Designing a minibinder against a Sordariomycetes NTF2-related export protein

The binder covers a surface of this NTF2-related export protein formed by its N-terminal tail, adjoining helices and loops, and a turn between two strands. The binder has 89 residues and meets the target mainly through helix 1, with helix 2 alongside.

Target sequence: MDSLAPEEIAAQFAAKYYADFQADRKNFVEYFYSSRLGETPLTDAQREHSTLTFESNTLQGVQAIGQKWTEDFLKTAKHQVTTTNAQRAPGGFVIVLVTGLIQLTESDAPMNFTQSFLISIDEKGVFCNNDLFKLVYG

Starting binder: SAAAGPFSHRIFQLRLYAKMARKRLEAGPEGADKKDLERKQKLFFKHAKIAKKEYKKLKAEGVLSEEEKAAYEAFIAEVEEVKELKRQQ

Co-folded model of the target and the binder:
Amino acid sequence: MDSLAPEEIAAQFAAKYYADFQADRKNFVEYFYSSRLGETPLTDAQREHSTLTFESNTLQGVQAIGQKWTEDFLKTAKHQVTTTNAQRAPGGFVIVLVTGLIQLTESDAPMNFTQSFLISIDEKGVFCNNDLFKLVYG
Amino acid sequence: SAAAGPFSHRIFQLRLYAKMARKRLEAGPEGADKKDLERKQKLFFKHAKIAKKEYKKLKAEGVLSEEEKAAYEAFIAEVEEVKELKRQQ
């Protein structure tokens, strides 16, 4: 597909992803892991295909991913993206790599994180197929 | 509000696709199933019409942020660019 440069796609995706994580958490999982433009909802197989690895724990499916991202310790989490990089991948996917800071509460020091995504993009929008999140201690 | 949140996301999705659609039209029909491209374009314009109706409703309710209004206006301009490129082919 002759489309936008992968770097531009990744920047727009990451900006919206983290903004909605913080400001619209109740709908966030549906936006990026469950639904597309509403014309044709994801099949049961597609809904179960989404994978999140949070630290060392791998979670399969929209429901498990939603449970993770709505856990109480993340309720007030805020992200500050430092870098975003991208590559086109086979099958029309885009790999997105994010580094930055996450602050869990106002009283906590920010921590370094990295997060990688494999996203698909078509006429129904963008969809997060794979997601790896990891705190970086250092 | 909750209505503003889903609309913001819908406009984000549609704008990203409009930019990709413009680039696809600029590249020409080579290597693509023409029936599939036409079907995808029709679906996009259908969703653009739905978004226009949603915008009018939300604007009348006074629940749109200035950011959402600006994003919608940019989206409409992008839709017109896609329409113009399609007419040129």
């Amino acid at each position: 597909m002759d489309s936008l440069a992968p770097e531009e796609i990744a920047a727009q995706f990451a900006a919206k992803y983290y903004a909605d994580f913080q400001a619209d958490r109740k709908n966030f999982v549906e936006y990026f892991y469950s639904s597309r433009l509403g014309e044709t909802p994801l099949t049961d197989a597609q809904r179960e295909h989404s994978t999140l690895t949070f630290e060392s724990n791998t979670l399969q499916g929209v429901q498990a991913i939603g449970q993770k991202w709505t856990e109480d310790f993340l309720k007030t989490a805020k992200h500050q993206v430092t870098t975003t990089n991208a590559q086109r991948a086979p099958g029309g996917f885009v790999i997105v790599l994010v580094t930055g800071l996450i602050q869990l509460t106002e009283s906590d020091a920010p921590m370094n994180f990295t997060q990688s995504f494999l996203i698909s993009i078509d006429e129904k929008g963008v969809f997060c197929n794979n997601d790896l999140f990891k705190l970086v201690y250092g | 509000s909750a209505a503003a949140g889903p609309f913001s996301h819908r406009i984000f999705q549609l704008r990203l696709y409009a930019k990709m659609a413009r680039k696809r039209l600029e590249a020409g029909p080579e290597g693509a199933d023409k029936k599939d491209l036409e079907r995808k374009q029709k679906l996009f314009f259908k969703h653009a019409k739905i978004a226009k109706k949603e915008y009018k409703k939300l604007k009348a309710e006074g629940v749109l942020s200035e950011e959402e209004k600006a994003a919608y206006e940019a989206f409409i301009a992008e839709v017109e660019e896609v329409k113009e490129l399609k007419r040129q082919q």

All structures and outcomes here are computed by a prediction model, not measured, and real binding may differ. Each candidate carries mutations made to the incumbent, the best binder so far.

1. What does K23R do to a helix 1 lysine that rests against target S3? Prediction: Affinity is expected to fall. The candidate cannot be placed confidently on the target, perhaps because arginine's broader tip fits poorly beside the tail.

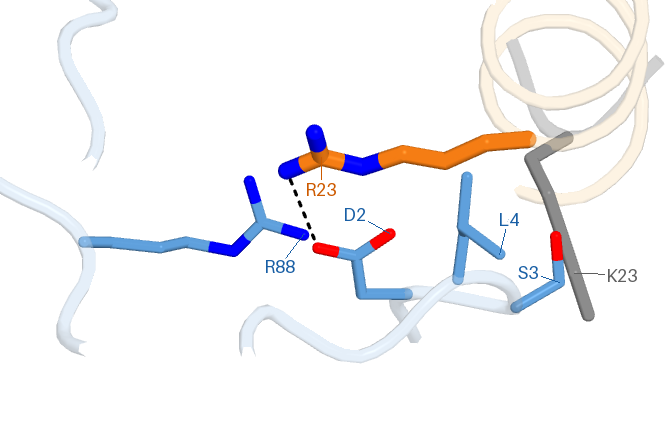
K23R near target D2, S3, L4 and R88, with the old side chain gray, the new one orange and target residues blue. Only one of the repeated predictions is pictured each time, with dashes for its possible hydrogen bonds; the text goes by what most predictions agree on, which may be fewer bonds.

2. What if K23Q is paired with H47F, where the old residues touch target S3 and L37, respectively? Prediction: The candidate is far inferior by the score. No reliable binding arrangement emerges, and neither mutation can be singled out.

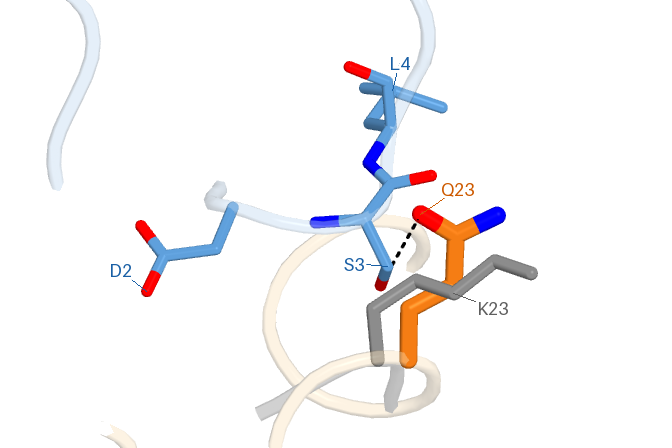
K23Q near target D2, S3 and L4.

3. Binder H9 hydrogen-bonds to the target's Y31 backbone and lies against Y31 and F32, while binder R10 grazes target L37. How do H9F and R10L fare? Prediction: Computed affinity falls sharply, and the placement is uncertain. Losing histidine's hydrogen bond or arginine's charge could contribute.

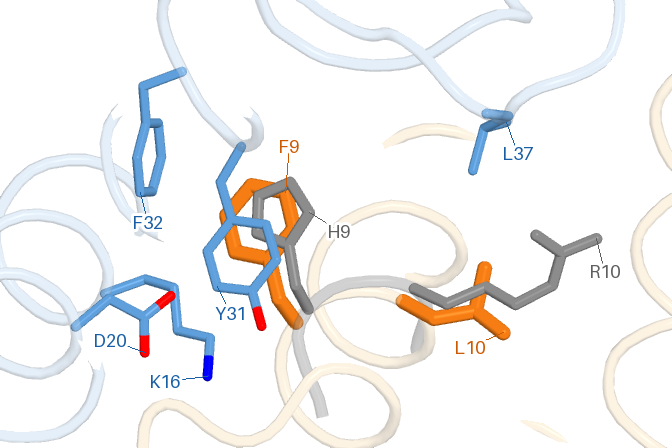
H9F and R10L, overlaid on the earlier pose, near target Y31, F32 and L37.

4. Binder K19 touches target L4 and hydrogen-bonds to target Q12, while binder K40 meets target E123. What follows from K19N with K40R? Prediction: The predicted effect is strongly negative, with no dependable pose. Asparagine may be too short to reach Q12, though K40R could also be responsible.

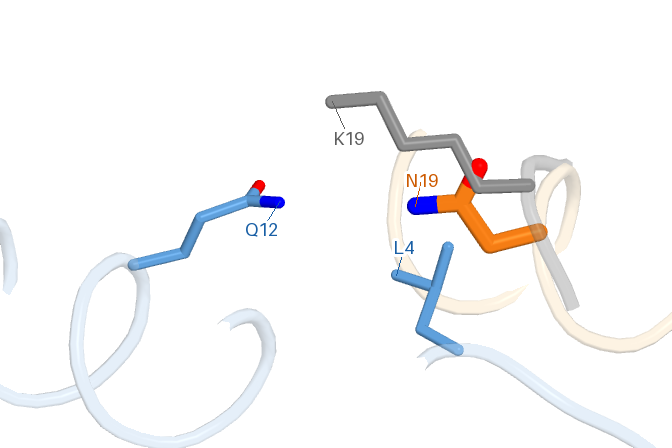
K19N, overlaid on the earlier pose, near target L4 and Q12.

5. What does P6R do where proline only brushes target D24, N27 and Y31? Prediction: It is expected to enhance affinity and joins the incumbent. Binder R6 lies against target Y31 and makes a backbone hydrogen bond to it, replacing that of binder G5. The longer side chain and freer backbone probably suit this aromatic patch.

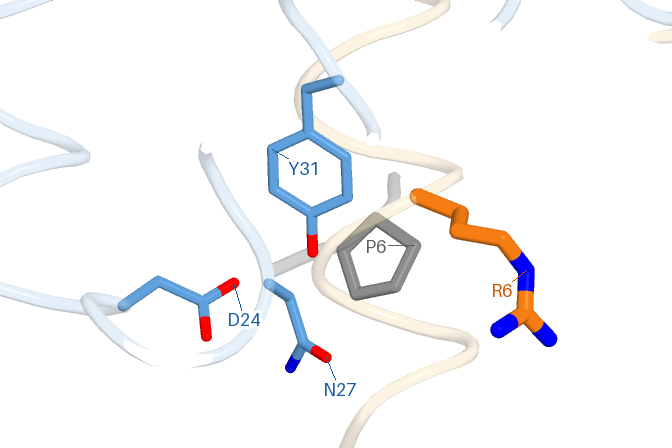
P6R near target D24, N27 and Y31.

6. Binder F12 nestles among target Q12, F13 and K16, and binder R24 skims target S3. What about F12Y with R24L? Prediction: The candidate is predicted to bind far more weakly and has no trustworthy placement. The added hydroxyl may crowd a snug site, but its effect is not isolated.

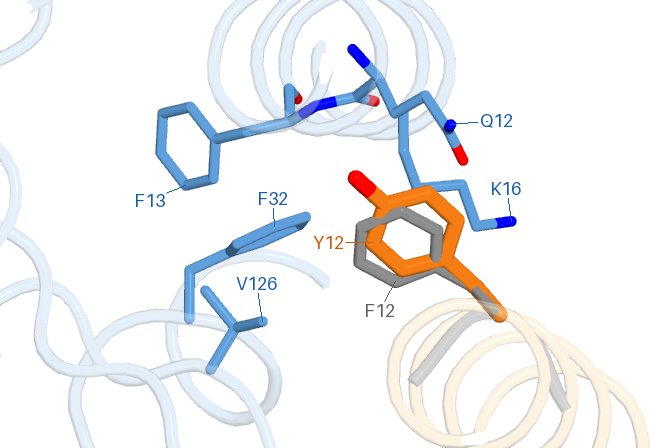
F12Y, overlaid on the earlier pose, near target Q12, F13 and K16.

7. In helix 2, R39 forms a salt bridge with target E123. How does R39H fare? Prediction: Modelled affinity falls. Histidine keeps no stable target contact, probably because it is shorter and mostly uncharged.

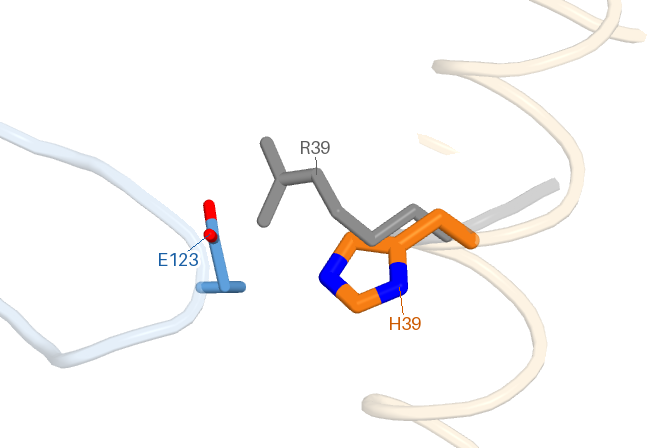
R39H near target E123.

8. What does E54R do at a helix 2 position without lasting target contact? Prediction: The candidate is superior by the score and becomes the incumbent. R54 also lacks steady contact, but binder Y17 now touches target G125 and hydrogen-bonds to its backbone, while binder K19 loses its bond to target Q12. The charge reversal may act indirectly.

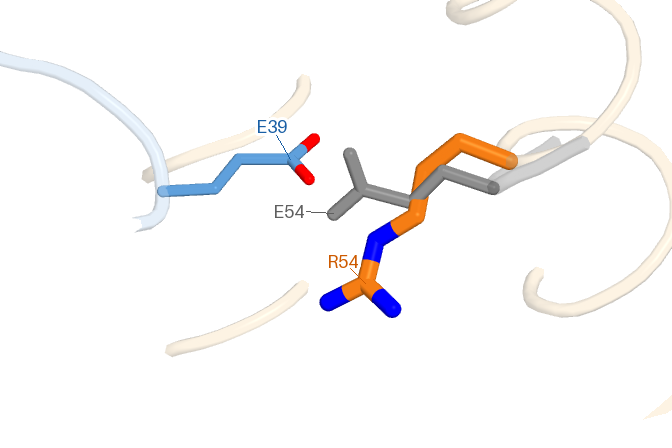
E54R with target E39.

9. Binder L16 leans on target Q12, and binder K23 on target S3 and L4. What comes of L16I with K23H? Prediction: The pair is expected to reduce affinity greatly. H23 keeps those contacts and hydrogen-bonds to S3, but I16 only grazes the target, and binder M20 loses its hold on target S3 and L4. Either mutation might disturb this packing.

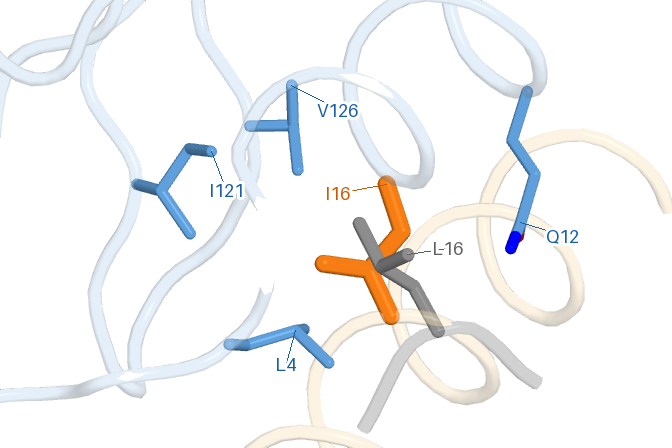
L16I near target L4, Q12, I121 and V126.

10. Binder R24 lightly touches target M1 and S3. Does R24Q matter? Prediction: The predicted effect is negative. Glutamine touches them just as lightly, so local contacts offer no explanation, although binder Y17 loses its hydrogen bonds to the backbone of target D122 and G125.

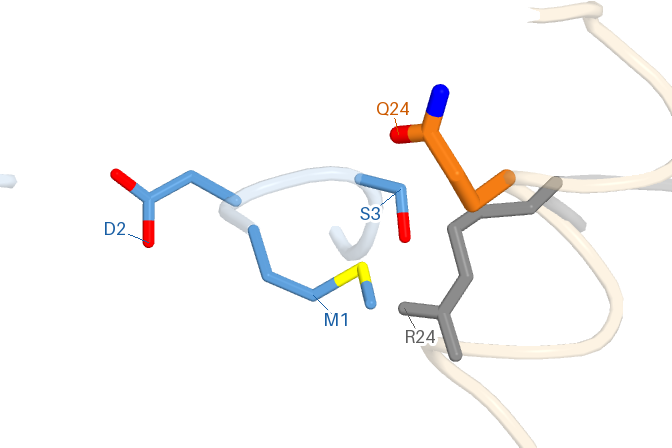
R24Q near target M1, D2 and S3.

11. And R24N, at the same glancing contact with target M1 and S3? Prediction: The candidate is inferior by the score, despite a new hydrogen bond to target S3. Every replacement tried here removes a positive charge, which may complement the nearby target D2.

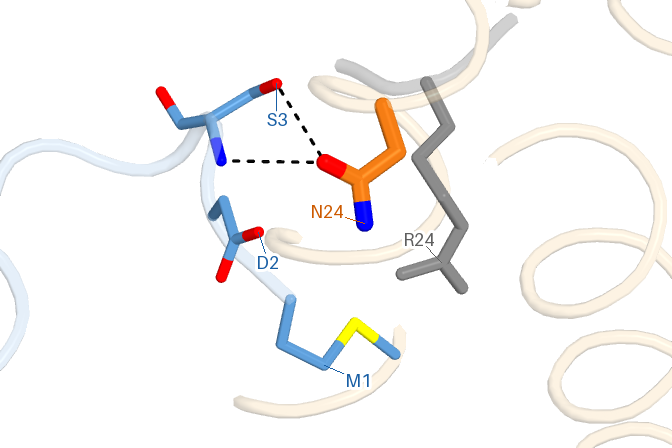
R24N near target M1, D2 and S3.

12. What does H9N do to the histidine that bonds to the target's Y31 backbone and touches Y31 and F32? Prediction: Computed affinity falls steeply. Asparagine still touches Y31 and hydrogen-bonds to target D20, but loses F32 and the backbone bond. A ring probably fills this aromatic site better.

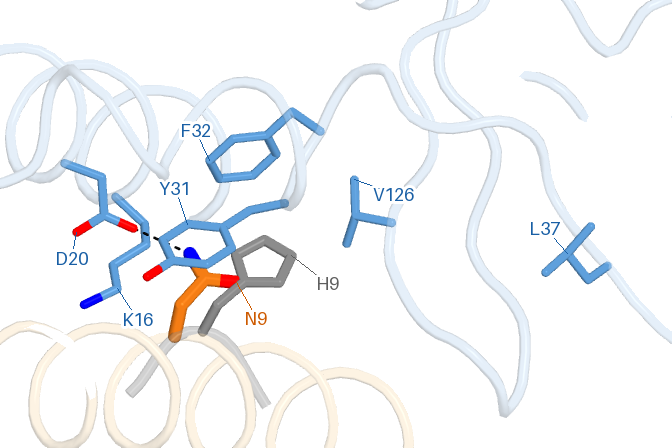
H9N near target D20, Y31 and F32.

13. With E54R now present, how does R39H fare at the salt bridge to target E123? Prediction: The candidate is predicted to bind much more weakly. The bridge disappears again, as do binder Y17's hydrogen bonds to the target backbone, suggesting that R39 helps hold the binder against the turn.

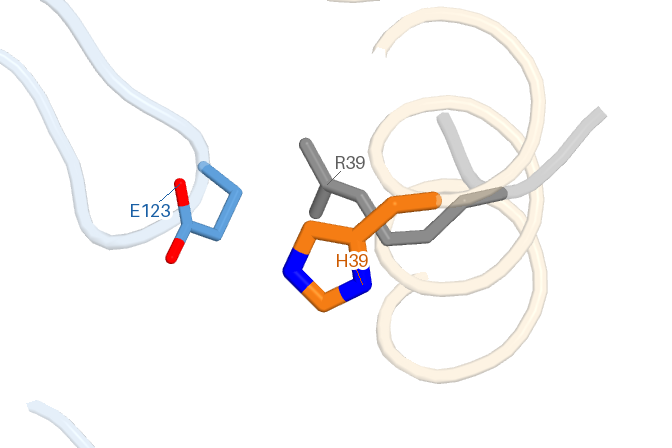
R39H near target E123.

14. What happens with K19V, where lysine rests on target L4? Prediction: The predicted effect is strongly negative. Valine touches target L4 and I9, but the binder shifts and its Y17 loses its bonds to the target backbone. A short, branched side chain may seat the helix differently.

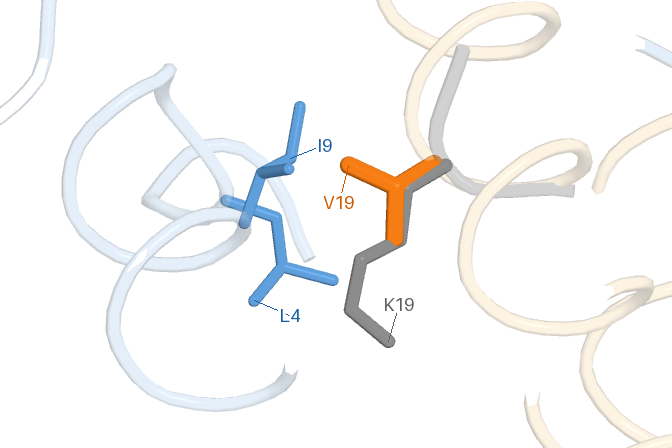
K19V near target L4 and I9, with the old binder overlaid on the new pose.

15. Binder R6 touches target Y31 and bonds to it through the backbone, while binder K19 meets target L4. What do R6M and K19Q bring? Prediction: Modelled affinity rises, and both mutations are carried forward. M6 stays against Y31 without the bond, while Q19 keeps L4 and hydrogen-bonds to target Q12. Glutamine's reach and polar tip may help, but the credit cannot be divided.

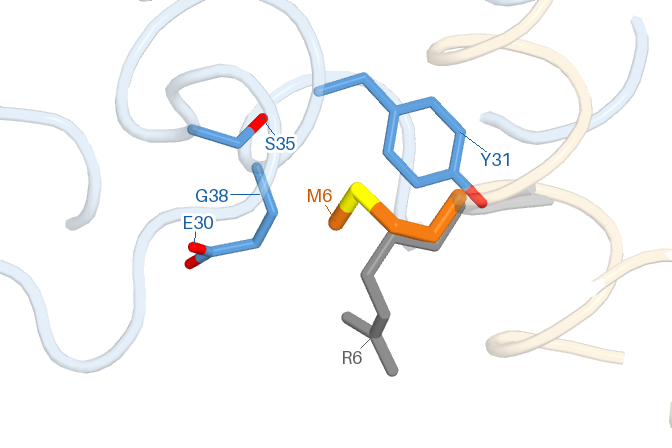
R6M near target E30, Y31, S35 and G38.

16. Binder M6 lies on target Y31, while binder I11 has no regular target contact. What about M6R with I11V? Prediction: The pair is expected to reduce affinity. R6 regains its backbone bond without nestling against Y31, V11 stays out of steady contact, and binder Y17 loses its bonds to the target backbone. Either mutation could account for the decline.

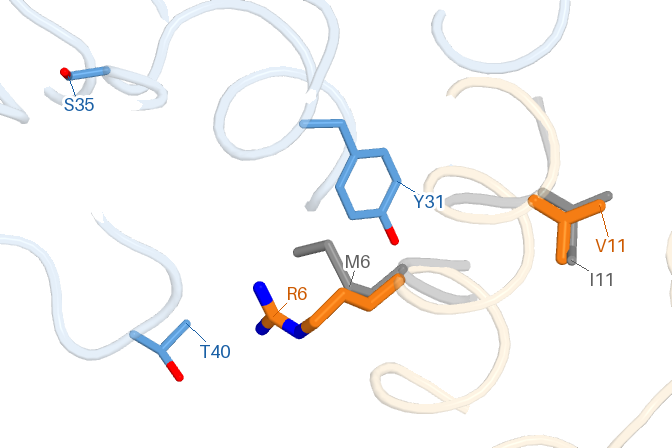
M6R and I11V with target Y31, S35 and T40.

17. In helix 2, L43 presses against target E123. What does L43K do? Prediction: The candidate is far inferior by the score. Lysine keeps the contact and adds a salt bridge to E123, yet binder R10 and Y17 lose their packing against target L37 and G125, respectively. The new charge pair may come at the expense of the surrounding fit.

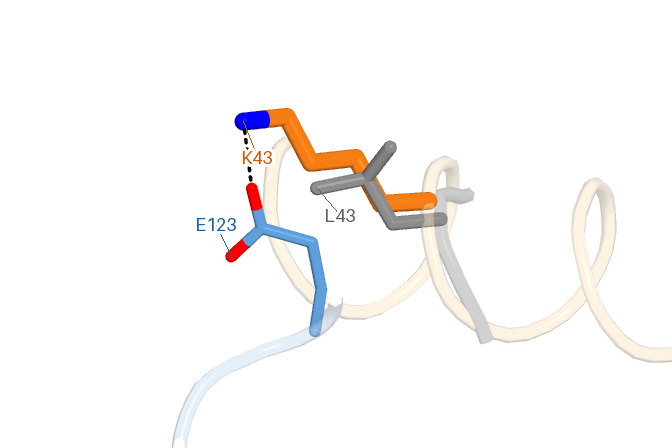
L43K near target E123.

18. How does H9Y fare, where histidine touches target Y31 and F32 and bonds to the Y31 backbone? Prediction: Computed affinity is about unchanged, and the incumbent stays. Tyrosine contacts target K16, Y31 and F32 and hydrogen-bonds to the target's V126 backbone. Another ring with a polar group apparently serves similarly.

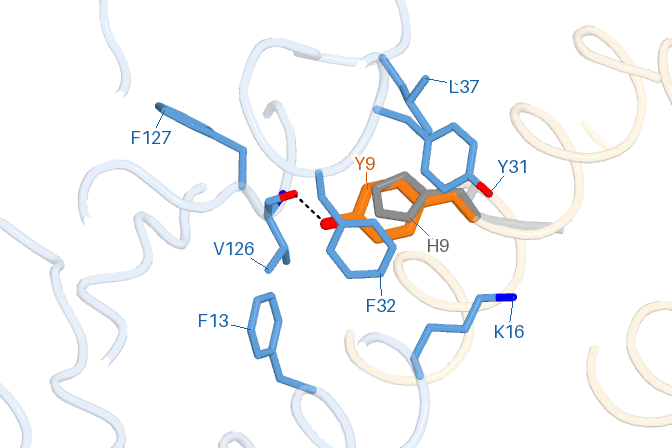
H9Y near target K16, Y31, F32 and V126.

19. Binder K40 has no persistent target contact in the incumbent. Does K40H matter? Prediction: The candidate is predicted to bind far more weakly. Histidine has no such contact either, so any cause is probably indirect. Elsewhere, binder S8, R10 and F12 lose contacts with target K16, L37 and F13, respectively.

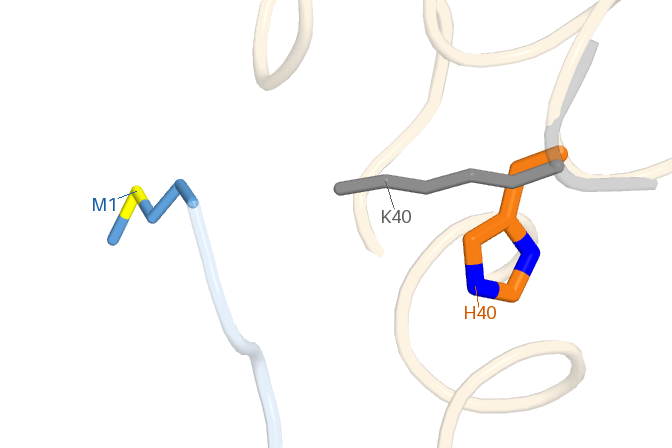
K40H with target M1.

The best design overall is candidate 15, which carries P6M, K19Q and E54R relative to the start. It is far superior to the starting binder by the score, and its interface is predicted with confidence.

Final binder: SAAAGMFSHRIFQLRLYAQMARKRLEAGPEGADKKDLERKQKLFFKHAKIAKKRYKKLKAEGVLSEEEKAAYEAFIAEVEEVKELKRQQ

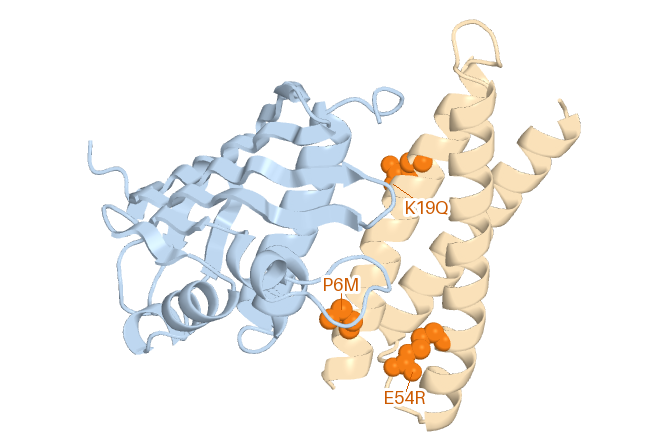
The final complex, with the target pale blue, the binder pale orange and side chains that differ from the start as orange spheres.

What does this target want from a binder? The predictions favor an interface carried by helix 1. Against target Y31 and F32, they favor a long side chain at binder position 6 and a hydrogen-bonding ring, histidine or tyrosine, at 9. Binder F12 sits among target Q12, F13, K16 and V126, and binder Y17, never mutated here, bonds to the backbone of target D122 and G125. Toward the target's tail, a long polar residue at 19 reaches target L4 and Q12, with binder M20 and K23 alongside and arginine preferred at 24. In helix 2, the predictions favor R39 and L43 near target E123, along with K40 and R54, although those two lack steady contacts.

They disfavor asparagine at binder position 9, valine at 19, arginine at 23, and loss of the positive charge at 24, 39 or 40. They also caution against adding a hydrogen bond or salt bridge at the cost of neighbouring contacts.